Scientist: The target is the YhcH/YjgK/YiaL family protein from Angelakisella massiliensis.

Target sequence: MLTGKVQPASLYSLCLPHWEDILAFAATAKNLSPGSYQLECGVRVLVKSYDTKAPEQCRYESHRKTIDLMIGLEGEEYIYVLPAQQLTPSEEQPERDAIKYHENPLLGRVLLSPGSFAAFFPGEAHGVGVWTQGEKQPLKKLVVKLPVEE

Starting minibinder: MSFEDFETEYLFKNYPGYQIGLVVYLIFRLVKKYPNASAEEILEELIEILRKLGIPVEDEELYLRAIEEYKKHGGKSFEELMDIIARIRRQ

Colleague: Every structure and outcome here is computed, so the verdicts reflect predictions rather than measured affinities.

Scientist: What happens with E44→R and I55→V in the binder?

Colleague: The modelled interface is about as good as before, so the starting design remains the current lead. Position 44, in helix 3, has no steady target contact with either charge. Loop residue I55 grazes target M1 and L2, and the shorter valine grazes only L2, so there was probably little to lose.

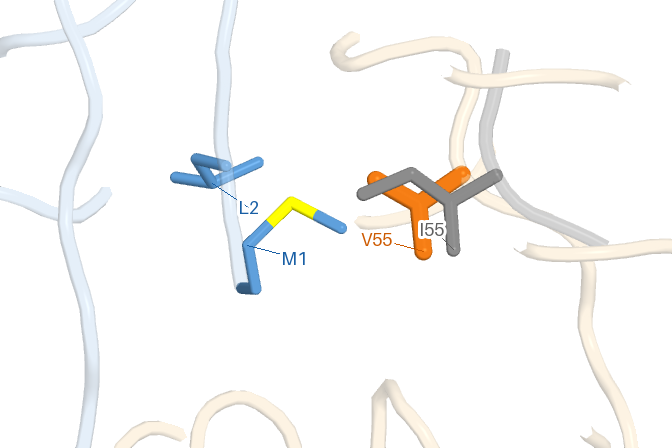
I55→V near target M1 and L2, with the old side chain gray, the new one orange and target residues blue. Only one of the repeated predictions is pictured each time, with dashes for its possible hydrogen bonds; a bond that most other predictions lack is treated as absent in the text.

Scientist: And E4→R with K76→Y?

Colleague: The calculation has no real preference, and the lead stays. Neither glutamate nor arginine at position 4, in helix 1, holds onto the target. In a binder loop, tyrosine gives up only K76's faint touch on target E149.

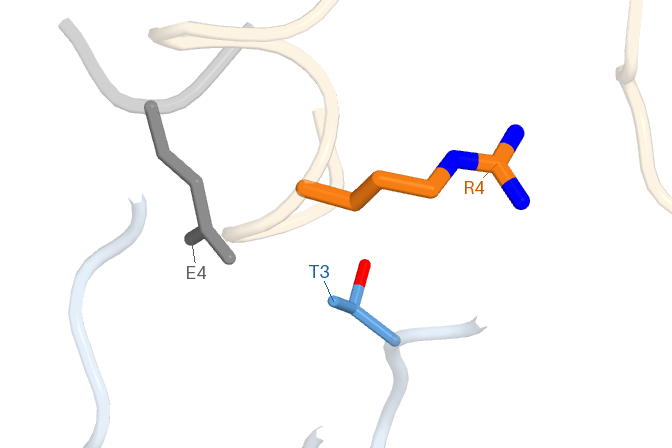
E4→R near target T3, with the old binder laid onto the new pose.

Scientist: How about F3→S and F78→V?

Colleague: That variant ties with the lead and is set aside. Serine loses F3's packing on target Y78. In binder helix 5, valine keeps F78's contacts with target P122 and V148 but loses the packing and backbone hydrogen bond to E149. Neither ring appears essential.

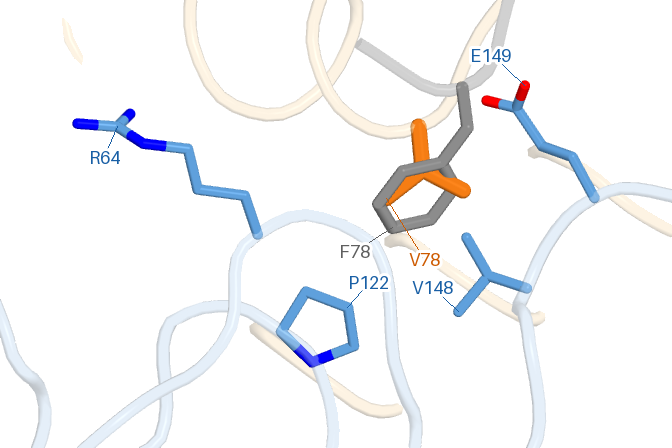
F78→V beside target R64, P122, V148 and E149.

Scientist: What do D5→Q and E7→Q do?

Colleague: The variant outperforms in silico and becomes the current lead. Both substitutions remove negative charge from helix 1. Position 5 has no steady contact before or after. E7 formed a salt bridge with target R109, whereas Q7 rests against target V110 and L111 and hydrogen-bonds to the L111 backbone. A neutral amide can donate a hydrogen bond as well as accept one, which may suit this strand, though the two substitutions' effects can't be separated.

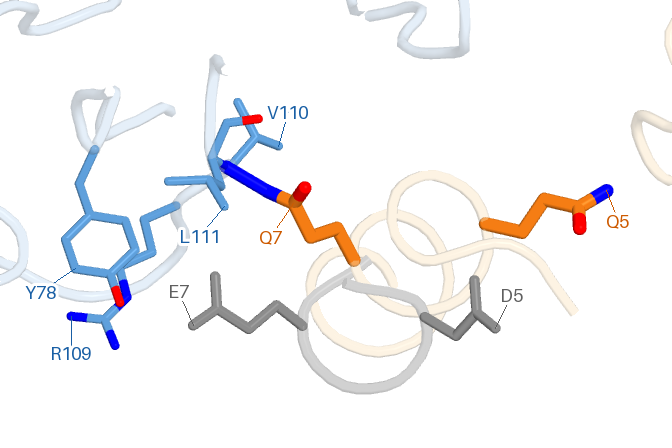
E7→Q and D5→Q, with target Y78, R109, V110 and L111.

Scientist: From there, N14→D and F78→L?

Colleague: They come out level by the score, so neither is kept. Position 14, in helix 1, only brushes target L107 and G108, charged or not. Leucine at 78, like valine earlier, retains target P122 and V148 without E149, suggesting that a smaller hydrophobic group suffices.

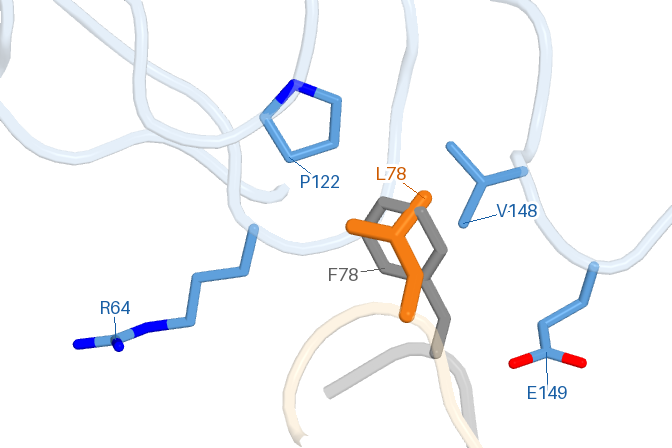
F78→L beside target R64, P122, V148 and E149.

Scientist: What about Y18→S and I49→L?

Colleague: Predicted stability hardly moves, and the lead holds. In helix 2, serine loses Y18's packing on target M1 but preserves their backbone-to-backbone hydrogen bond, which needs no particular side chain. In helix 3, I49 skims target L14, and leucine skims target L11 and L14.

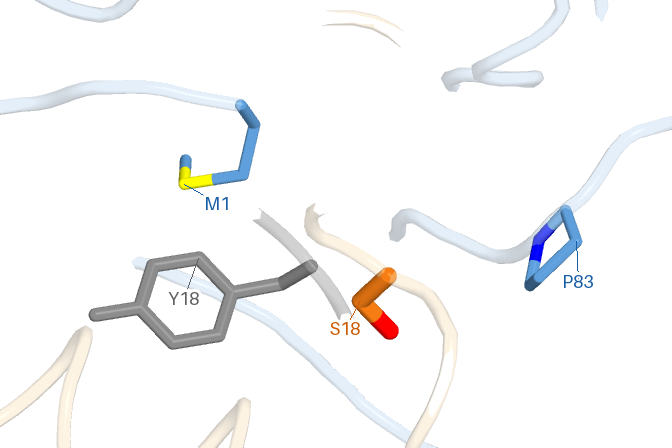
Y18→S with target M1 and P83.

Scientist: And Y15→G with E45→K?

Colleague: These are neither favored nor disfavored, and are dropped. Loop residue Y15 lay against target V81, L82 and P83, while glycine makes no steady contact. The contacts don't explain why that loss is tolerated. Position 45, in helix 3, stays clear of the target with either charge.

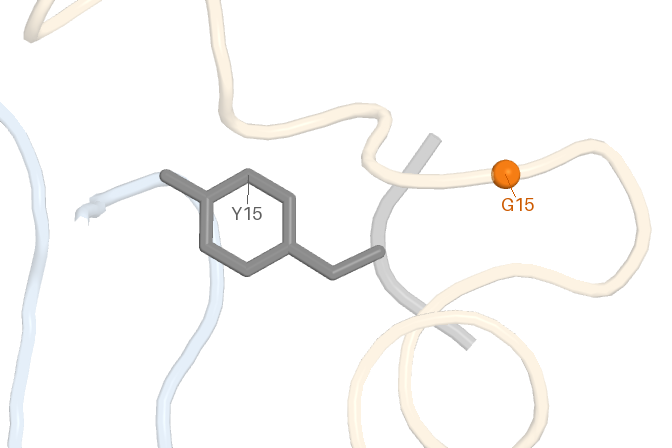
Y15→G, with the old binder laid onto the new pose and no target residue close enough to draw.

Scientist: How do T8→H and L26→Q fare?

Colleague: About even in silico, leaving the lead in place. In helix 1, T8 just reached target T3; histidine hydrogen-bonds to its backbone and meets target L2. In helix 2, glutamine keeps L26's packing on target C15 and adds a hydrogen bond to that backbone. Binder Q7 loses its packing on target V110 and L111, however, perhaps offsetting the gains.

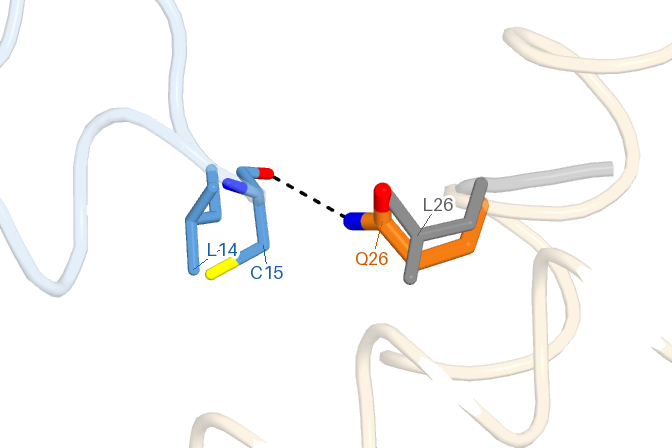
L26→Q beside target L14 and C15.

Scientist: What of F12→Y and Y15→N?

Colleague: The modelled interface improves, making this the current lead. F12, in helix 1, had no steady contact in the previous lead, but tyrosine packs against target M1 and hydrogen-bonds to its backbone, plausibly through the added hydroxyl. Asparagine gives up Y15's packing on target V81, L82 and P83, only grazing P83 and Q86. Binder S2 and E4 also gain contacts with target K5 and T3, respectively. Helix 1 may be better seated, but neither substitution can claim that alone.

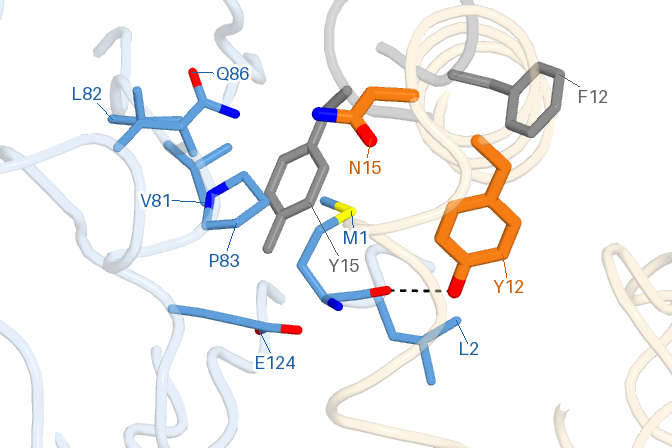
Y15→N and F12→Y, with target M1, L2, V81, L82, P83, Q86 and E124.

Scientist: Then L22→N with L26→V?

Colleague: That pair is predicted to destabilize the complex severely, so it is discarded. In helix 2, L22 packed on target C15 and F121, and L26 on C15. Asparagine keeps only F121, and valine scarcely reaches C15. A polar amide and a shorter side chain probably cover this hydrophobic patch poorly. The earlier tolerance of glutamine at 26 suggests reach matters more there than hydrophobicity.

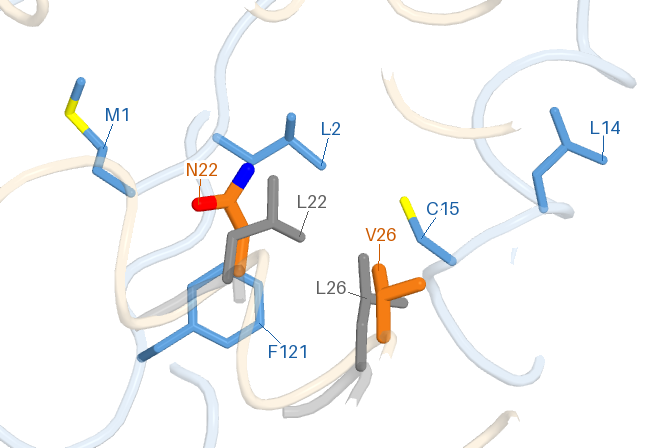
L22→N and L26→V, with target M1, L2, L14, C15 and F121.

Scientist: What about F3→S alongside N15→H?

Colleague: The calculation rates it much like the lead, which stands. Serine loses F3's contact, now with target L111. Histidine settles against target L107 and G108, where asparagine only skimmed P83 and Q86, but binder Y18 loses its hold on target V81. These may be roughly equal trades.

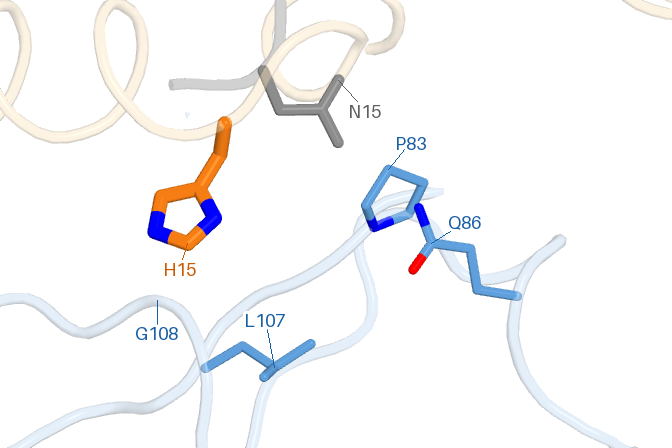
N15→H with target P83, Q86, L107 and G108.

Scientist: And Y18→I with Y25→F?

Colleague: There is no clear difference by the score, so both tyrosines stay. Isoleucine keeps Y18's packing on target V81, L82 and P83, but loses M1 and the hydrogen bonds. Phenylalanine at 25, in helix 2, retains target P17, I67, F121 and V148 and adds C15. The hydroxyl looks dispensable among these nonpolar neighbors.

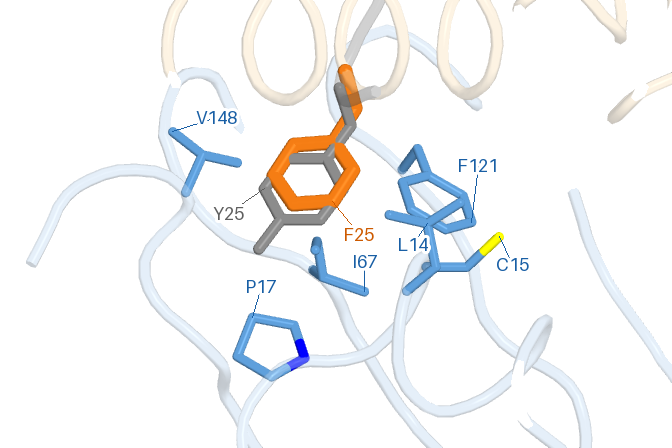
Y25→F among target L14, C15, P17, I67, F121 and V148.

Scientist: How about G17→Y and Y25→I?

Colleague: The modelled interface deteriorates sharply, and the lead is retained. Isoleucine contacts target C15, I67, F121 and V148 but misses P17, which both aromatic residues reached. A flat ring may fill this site better than a branched chain. Yet tyrosine at 17, also in helix 2, presses on target P83, which glycine barely approached, so its bulk could be responsible too.

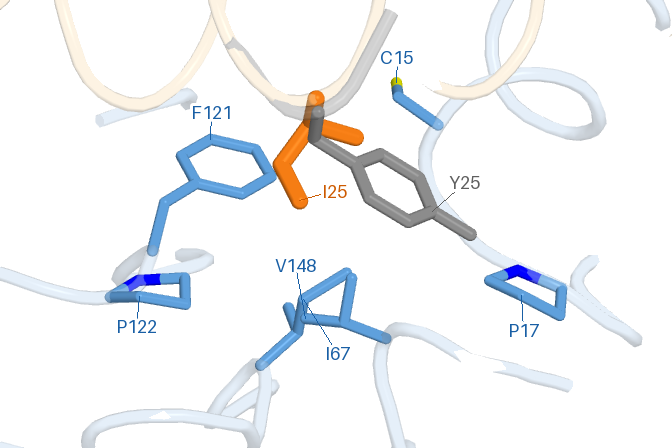
Y25→I among target C15, P17, I67, F121, P122 and V148.

Scientist: What do E4→Y and R29→F give?

Colleague: A variant that underperforms in silico and isn't kept. In this lead, E4 forms a salt bridge with target K5 and hydrogen bonds with T3 and S116; tyrosine merely packs on T3 and G4. In helix 2, R29 hydrogen-bonds to the target C15 backbone, whereas phenylalanine only grazes target L14. Either polar loss could matter. Arginine was tolerated at 4 earlier, but E4 had no steady contacts then.

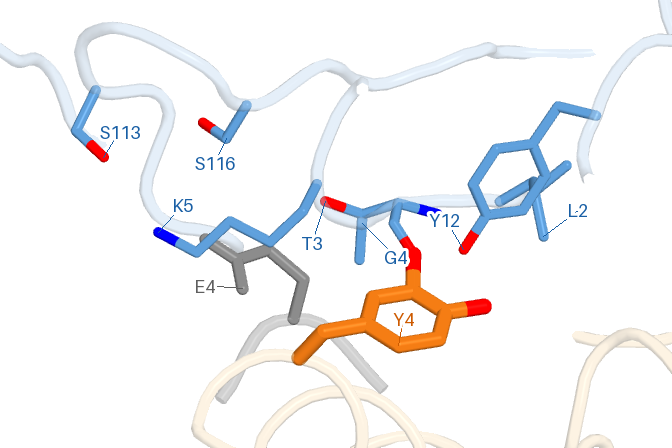
E4→Y with target L2, T3, G4, K5, Y12, S113 and S116.

Scientist: And Q7→F with Y18→V?

Colleague: They are disfavored by the calculation, so the lead is unchanged. Q7 hydrogen-bonded to target T3 and the L111 backbone and touched V110; phenylalanine makes no steady contact. Valine at 18 loses target V81 but keeps M1, L82 and P83. Since serine and isoleucine were tolerated there, losing the glutamine is the likelier cause, though that is an inference.

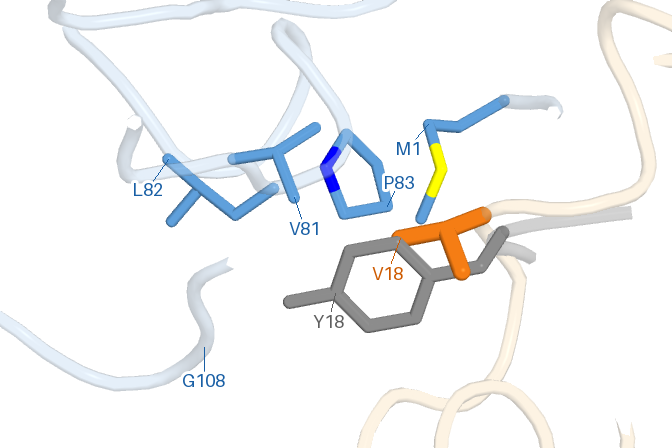
Y18→V with target M1, V81, L82, P83 and G108.

Scientist: Which design comes out best overall?

Colleague: The one carrying D5→Q, E7→Q, F12→Y and Y15→N. It is superior to the start by the score, with a confidently predicted interface.

Final sequence: MSFEQFQTEYLYKNNPGYQIGLVVYLIFRLVKKYPNASAEEILEELIEILRKLGIPVEDEELYLRAIEEYKKHGGKSFEELMDIIARIRRQ

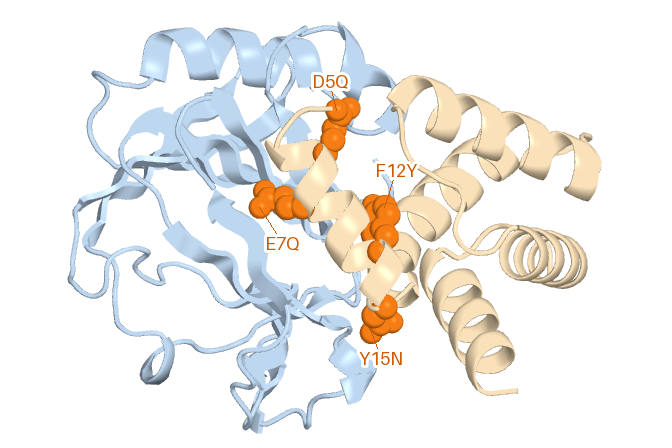
The final complex, with the target pale blue, the binder pale orange and side chains that differ from the start as orange spheres.

Scientist: So what does this target want from a binder?

Colleague: The predictions favor hydrophobic packing from helix 2: leucine at 22 against target C15 and F121, a side chain at 26 long enough to reach C15, and an aromatic ring at 25 against target P17, I67, F121 and V148.

They also favor hydrogen-bonding partners along helix 1: E4 by target K5 and S116, Q7 by target T3 and L111, and Y12 by target M1. Binder R29 adds a bond to the target C15 backbone. Binder positions 3, 15, 18 and 78 tolerate smaller residues.

The substitutions came in pairs, so individual blame is uncertain. Still, the predictions argue against a short polar residue at 22 with a shortened 26, bulk at 17 with loss of the ring at 25, and aromatic rings replacing the polar contacts at 4, 7 and 29.